Side-chain changes in a minibinder against a putative adenylate kinase

The target is a putative adenylate kinase from Halobacterium salinarum.

Target sequence: MRVAVTGTPGTGKTTATGRLDTALDVAHLNDLVGTEGLYDGVDADRGSKIVDVDAVRDHFAGREDVLVESHLAHRLDDLDAVVVLRCAPETLATRLQDRGDSPEKAAENADSEALAIILSEAVRGHGADAVYEIDTTDRSPDAVAAAIQAVLDGDREPSAGTVDYTDYV

Starting binder sequence: SVSEEGREVRAKFALVRNEAIELLIQAKRGLVSPEETARQAAQFEKRFERTEAEGAVVEAKAEAEGLGEEIQFGKAASQIRIVFDRLR

Structure prediction before any mutation:
């Protein structure tokens, strides 16, 4: 079983996946990018590594029983389920600023979430029957983890297009 | 199955909605001319109309199978119309 948990930065992916009780090997891609050299250069303006998506795909090629957490995890091939965490854009911007991001960076991510960029990429790449949206707005990390667990257990149906922030725009 | 068809239609509405929202934001920022905005909006609107027609067929099937309350697209369609009204 190959599962991705993706979402705009600030939707709580790392915290929620860290609380799962699963036999799947949970891989946090931000950690692996550094330790496994899965990057191609450094973004001087942001001071962050530029993820090499092809290297990431090769790293996970043929691996079974894995759950990959990242805002890029949906770009992996051969996923059985793609969980997309969603968050109201205004709430997301507040979370990111409270964590020390600049207002400009927080607004950039809030705009990306309002445009549903990651959801659209997930549906185009894997089809509607593989995609599960989970709204994290005003939910505890434990509640989000329980929703992810329900997907893993086969207790939730695919649900692309069920979270809508059109009013924010 | 009608459930699978319903999920596919809902995803198609979501994709059209997201593309229309992106066009609206680009037009507001002056990144797309009014003429090009109208051209792209017309293309998305044709795709929306096709998705609405597909949705109507799936809703009729769902009603016949006792799933009519679970498989409805009226709310999704109404939200997309709001975006197109703002593009005018």
């Amino acid at each position: 079983m190959r599962v991705a948990v993706t979402g705009t930065p600030g939707t709580g992916k790392t915290t929620a996946t860290g609380r799962l009780d699963t036999a799947l090997d949970v891989a946090h891609l931000n950690d692996l990018v550094g330790t496994e050299g899965l990057y191609d250069g450094v973004d001087a303006d942001r001071g962050s590594k530029i993820v090499d998506v092809d290297a990431v795909r090769d790293h996970f090629a043929g691996r079974e029983d894995v759950l990959v957490e990242s805002h890029l995890a949906h770009r992996l091939d051969d996923l059985d389920a793609v969980v997309v965490l969603r968050c109201a854009p205004e709430t997301l911007a507040t979370r990111l600023q409270d964590r020390g991001d600049s207002p400009e960076k927080a607004a950039e991510n809030a705009d990306s979430e309002a445009l549903a960029i990651i959801l659209s990429e997930a549906v185009r790449g894997h089809g509607a029957d593989a995609v599960y949206e989970i709204d994290t707005t005003d939910r505890s990390p434990d509640a989000v983890a329980a929703a992810i667990q329900a997907v893993l257990d086969g207790d939730r149906e695919p649900s692309a297009g069920t979270v809508d922030y059109t009013d924010y725009v | 199955s009608v459930s699978e068809e319903g999920r596919e239609v809902r995803a198609k509405f979501a994709l059209v909605r997201n593309e229309a929202i992106e066009l609206l934001i680009q037009a507001k920022r002056g990144l797309v001319s009014p003429e090009e905005t109208a051209r792209q909006a017309a293309q998305f609107e044709k795709r929306f109309e096709r998705t609405e027609a597909e949705g109507a067929v799936v809703e009729a099937k769902a009603e016949a199978e006792g799933l009519g309350e679970e498989i409805q697209f009226g709310k999704a369609a109404s939200q997309i119309r709001i975006v197109f009204d703002r593009l005018r």

All structures and binding effects described here are computed, not measured.

The first candidate makes the change Arg10Glu in the starting binder, which is the reference until a superior design replaces it. Arg10, on binder helix 1, rests against Gly161 in a target loop. Computed binding goes down sharply, and the model finds no reliable placement for the binder. The target carries several acidic residues in this region, so a new carboxylate is probably repelled.

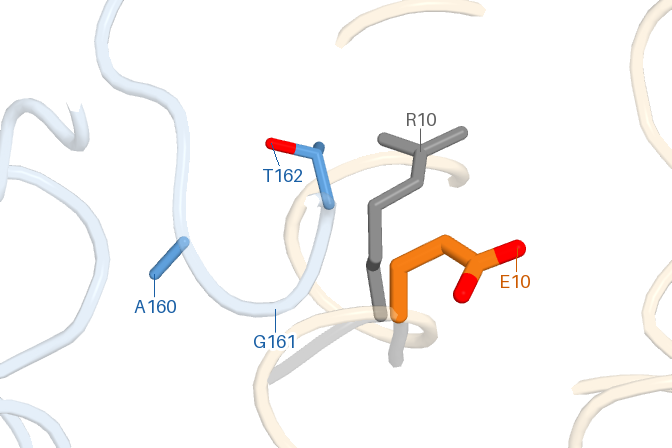
Arg10Glu near target Ala160, Gly161 and Thr162, with the old side chain in gray, the new one in orange and target residues in blue. Only one of the repeated predictions is pictured each time, with dashes for its possible hydrogen bonds; a bond that most other predictions lack is treated as absent in the text.

Arg17Phe replaces a helix 1 arginine that lies against target Asp164 and forms a salt bridge with it. The change is predicted to destabilize the complex severely. The resulting structure is too uncertain to interpret, but a phenyl ring cannot pair with a carboxylate, and the missing salt bridge is a likely cause.

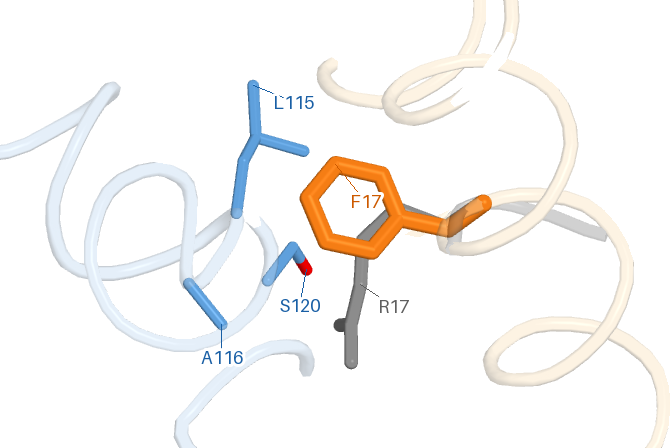
Arg17Phe with target Leu115, Ala116 and Ser120, the old binder superimposed on the new pose.

Glu22Trp puts a large aromatic group where the binder's glutamate touches Leu115, on a target helix. By the score, this candidate is about level with the reference, and it is not kept. Tryptophan touches the same leucine, so its extra surface apparently finds no further partner.

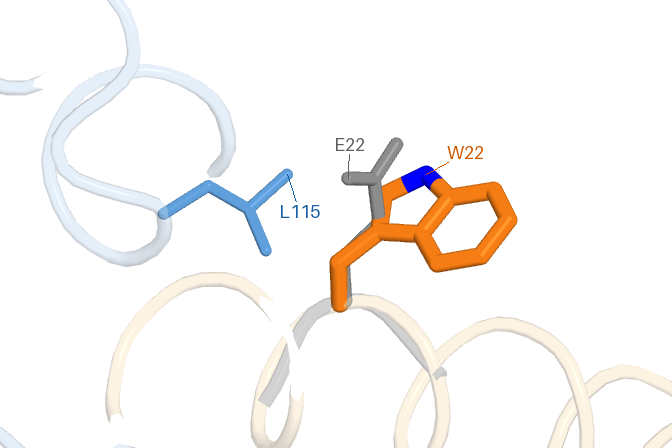
Glu22Trp beside target Leu115.

The next candidate is Ser3Lys + Glu4Arg + Ile25Met, all on helix 1. Ser3 has no lasting contact with the target, Glu4 sits near the like-charged target Asp129, and Ile25 lies against target Leu115 and Val169. The combination is predicted to stabilize the complex and becomes the reference. Lys3 grazes target Glu157, Arg4 forms a salt bridge with Asp129, and Met25 keeps both hydrophobic partners while reaching target Asp111. Elsewhere, binder Leu24 meets Val169 and binder Glu8 comes near Asp129. Turning repulsion into attraction may help, as may the reach of a flexible methionine, but their contributions cannot be separated.

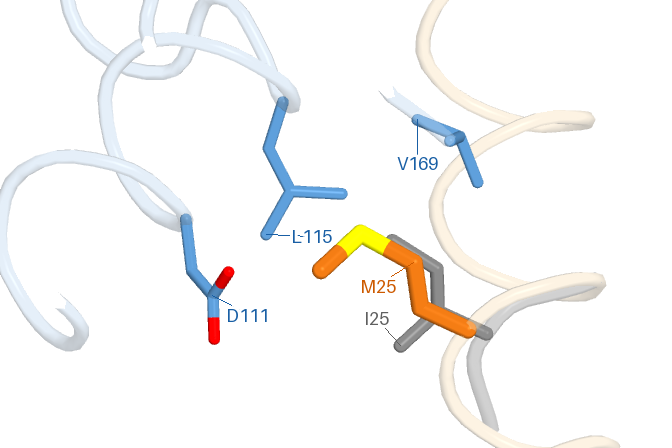
Ile25Met among target Asp111, Leu115 and Val169.

Glu8Met removes the binder carboxylate that now lies near target Asp129. By the model, this candidate is far less likely to bind, and Glu8 stays. No dependable pose emerges. The contacts do not explain the loss, since relieving a like-charge pair would ordinarily be expected to help.

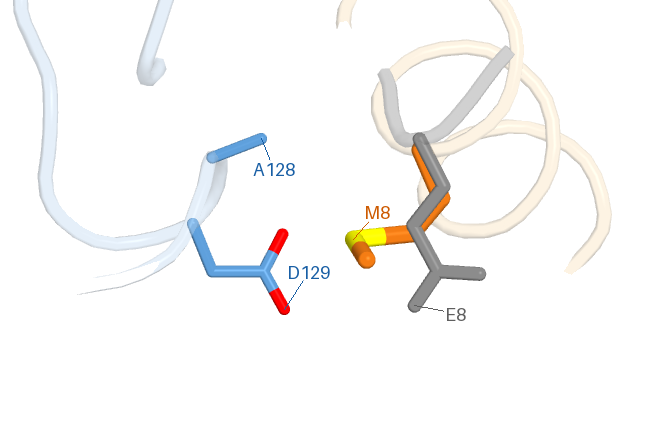
Glu8Met near target Ala128 and Asp129.

Leu15Asn + Asn18Tyr alters the middle of helix 1, where Leu15 leans on target Ser120 and Arg124, and Asn18 hydrogen-bonds to Ser120. The pair is greatly inferior by the score and leaves the binder's position uncertain. A polar amide may be a poor substitute for leucine's packing surface, and tyrosine may be too long to preserve the hydrogen bond.

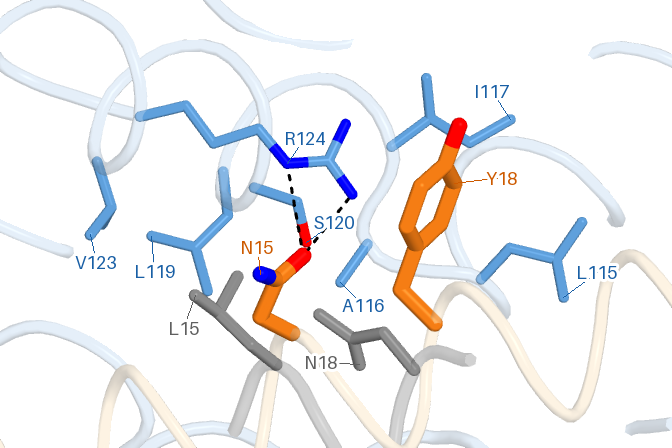
Leu15Asn + Asn18Tyr with target residues including Leu115, Ser120, Val123 and Arg124.

Lys3Asn + Arg7Lys + Asn18Met involves three polar binder residues. Lys3 brushes target Glu157, Arg7 pairs with target Asp129 and lies on Pro158, and Asn18 bonds to target Ser120. Computed binding falls steeply, with no trustworthy arrangement of the chains. Methionine lacks the hydrogen-bonding amide, and lysine keeps arginine's charge without its flat guanidinium group. Either could matter, though no change is isolated.

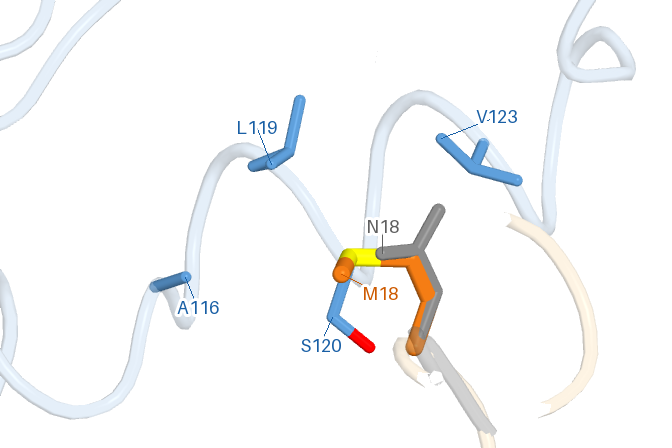
Asn18Met with target Ala116, Leu119, Ser120 and Val123, the old binder overlaid on the new pose.

In Arg10Gln + Leu15His + Asn18Tyr, the binder residues replaced are the arginine on target Gly161, the leucine on target Ser120 and Arg124, and the asparagine bonded to Ser120. This candidate is predicted to destabilize the complex strongly, and its contacts cannot be read with confidence. All three positions figure in earlier losses, so the damage may have several sources.

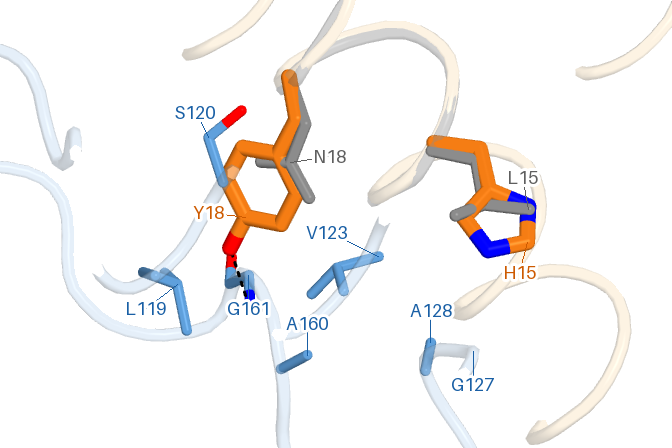
Leu15His + Asn18Tyr with target residues including Leu119, Ser120, Val123 and Gly161, the old binder superimposed on the new pose.

Arg17Val places a short, branched side chain at the position that pairs with target Asp164 and lies near the binder's own Arg86. The model rates it much less likely to bind and settles on no clear pose. Both a small and a large hydrophobic residue fare badly here, which suggests that arginine's charge and reach are what count.

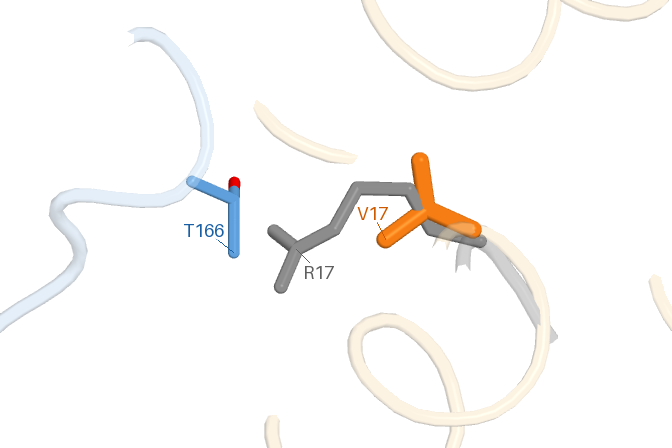
Arg17Val with target Thr166, the old binder overlaid on the new pose.

Arg7Met + Asn18Ile + Glu19Leu makes three binder positions hydrophobic. Arg7 engages target Asp129 and Pro158, Asn18 bonds to target Ser120, and Glu19 forms a salt bridge with target Arg124. The result is far inferior by the score, and the binder has no well-defined placement. None of the new side chains can supply those polar bonds, so the target's polar groups would probably be left without partners.

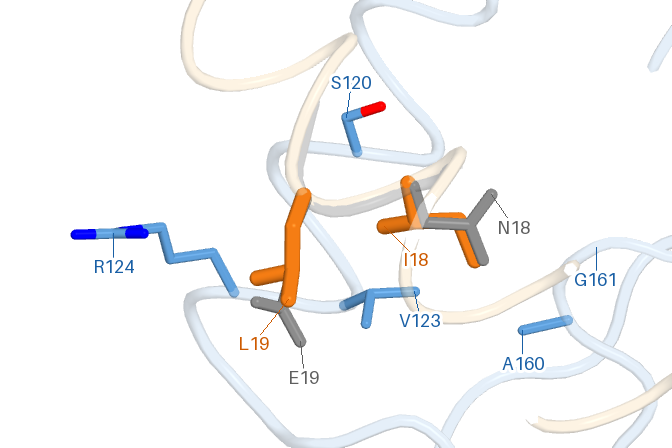
Asn18Ile + Glu19Leu with target residues including Ser120, Val123 and Arg124, the old binder superimposed on the new pose.

Glu22Leu + Ala41Leu changes the glutamate that touches target Leu115, along with a helix 2 alanine that has no persistent target contact. Computed binding goes up, and both changes enter the reference. Leu22 sits against Leu115, Leu41 still has no regular partner on the target, and binder Arg17 gains a hydrogen bond to the backbone of target Val163. Leucine is a natural neighbor for another leucine, but Leu41 might also help by steadying the binder's fold.

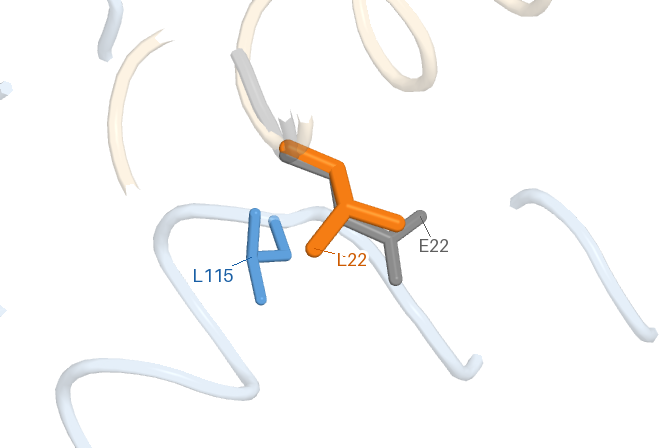
Glu22Leu beside target Leu115.

Lys3Arg + Ile21Phe replaces a lysine that now forms a salt bridge with target Glu157 and a helix 1 isoleucine that touches target Thr166 and Val169. Computed binding is essentially unchanged, and the reference stands. Arg3 loses the salt bridge. Phe21 adds contacts with target Ala114 and Leu115, while binder Met25 lets go of target Asp111 and Leu115, and binder Leu24 leaves Val169. The ring seems to gain its packing at its neighbors' expense.

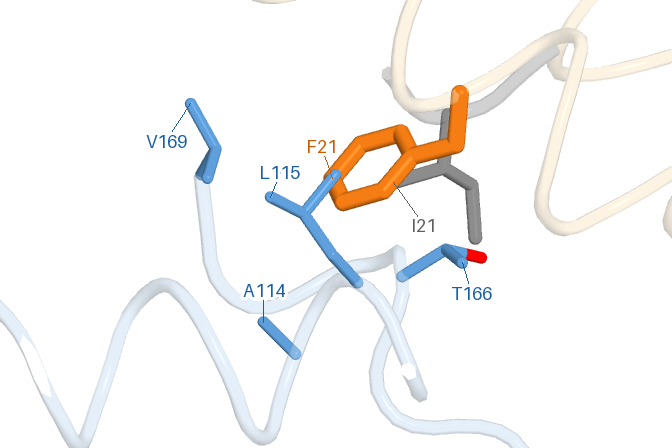
Ile21Phe among target Ala114, Leu115, Thr166 and Val169.

Leu22Trp enlarges a binder side chain resting on target Leu115. The candidate is about as likely to bind as the reference, by the model, so Leu22 stays. Trp22 keeps the contact and binder Asn18 and Ile21 also reach Leu115, but binder Arg17 loses its bond to target Val163. Tryptophan has now matched both glutamate and leucine, in different backgrounds, which suggests a tolerant position and cautions against crediting Leu22 alone for the earlier gain.

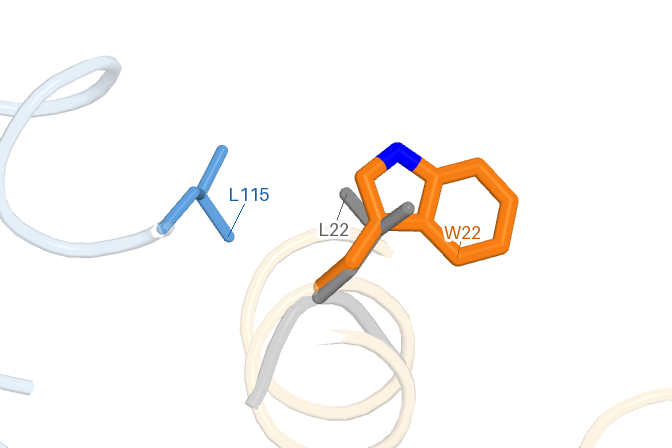
Leu22Trp beside target Leu115.

Lys3Arg, taken alone, exchanges the binder's charged partner for target Glu157. It is predicted to leave the stability of the complex about the same and is not adopted. Arg3 holds no lasting target contact, and some contacts shift elsewhere. The lysine's salt bridge, near the end of the helix, probably contributes little.

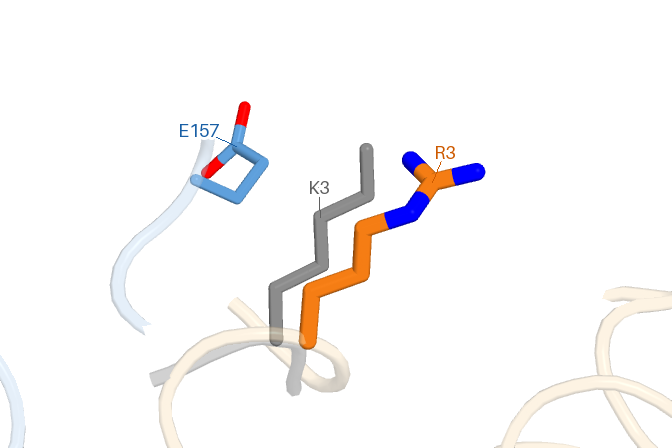
Lys3Arg near target Glu157.

Ile21Ala reduces to a methyl group the binder side chain that touches target Thr166 and Val169. The change is predicted to stabilize the complex greatly, and this candidate becomes the reference. Ala21 touches only Thr166, but binder Leu15, Arg17 and Asn18 gain packing against target Val123, Thr166 and Leu115, respectively. Alanine favors a helix more than the β-branched isoleucine does, and it may let helix 1 seat more closely. Size alone is an incomplete explanation, since the larger phenylalanine is tolerated, perhaps because its added contacts offset its bulk.

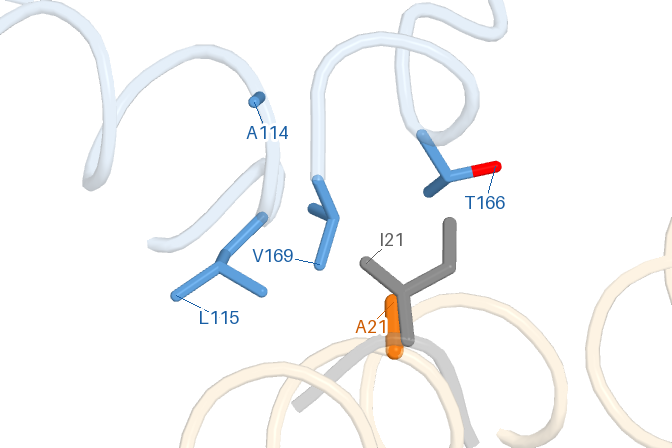
Ile21Ala among target Ala114, Leu115, Thr166 and Val169.

Arg7His + Ala14His introduces two imidazole rings on helix 1. In the reference, Arg7 forms salt bridges with target Asp129 and Glu157 and lies on Pro158, while Ala14 only skims target Gly161. The candidate is neither clearly superior nor inferior by the score, and it is not kept. His7 gives up the salt bridges but hydrogen-bonds to Asp129 and stays on Pro158. His14 meets target Leu119 and Gly161 and bonds to Ser120, while binder Leu15 loses target Val123 and Arg124. Gains and losses may cancel, so neither change is shown to be neutral alone.

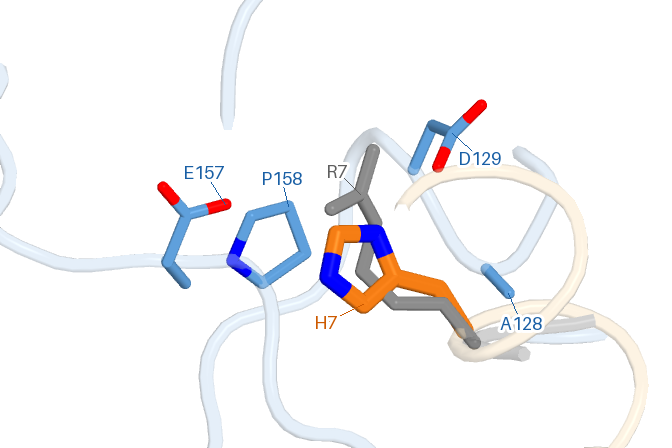
Arg7His with target Ala128, Asp129, Glu157 and Pro158.

The best design overall is the Ile21Ala candidate, which carries Ser3Lys + Glu4Arg + Ile21Ala + Glu22Leu + Ile25Met + Ala41Leu. Its computed binding is far above that of the starting binder, and its interface is predicted with confidence.

Final binder sequence: SVKREGREVRAKFALVRNEAALLLMQAKRGLVSPEETARQLAQFEKRFERTEAEGAVVEAKAEAEGLGEEIQFGKAASQIRIVFDRLR

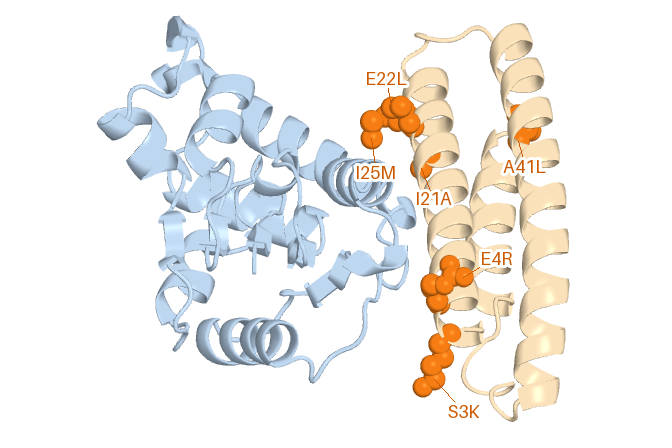
The final complex, with the target in pale blue, the binder in pale orange and the side chains that differ from the start as orange spheres.

The predictions favor a binder whose first helix offers positive charges to the target's acidic residues. Arg17, paired with target Asp164, and Arg10, on target Gly161, have the clearest support from single changes. Arg4 and Arg7 face target Asp129, and Glu19 supplies the opposite charge for target Arg124. In the middle of the helix, the favored designs keep Leu15 for packing and Asn18 for its hydrogen bond to target Ser120, although these positions are changed only in combinations. Toward target Leu115, Thr166 and Val169, the model prefers a small alanine at binder position 21, surrounded by the hydrophobic Leu22, Leu24 and Met25.

The predictions argue against an acid at binder position 10, hydrophobic replacements for Arg17, methionine in place of Glu8, and removing several polar contacts at once. Extra aromatic bulk at positions 21 and 22 brings no computed gain.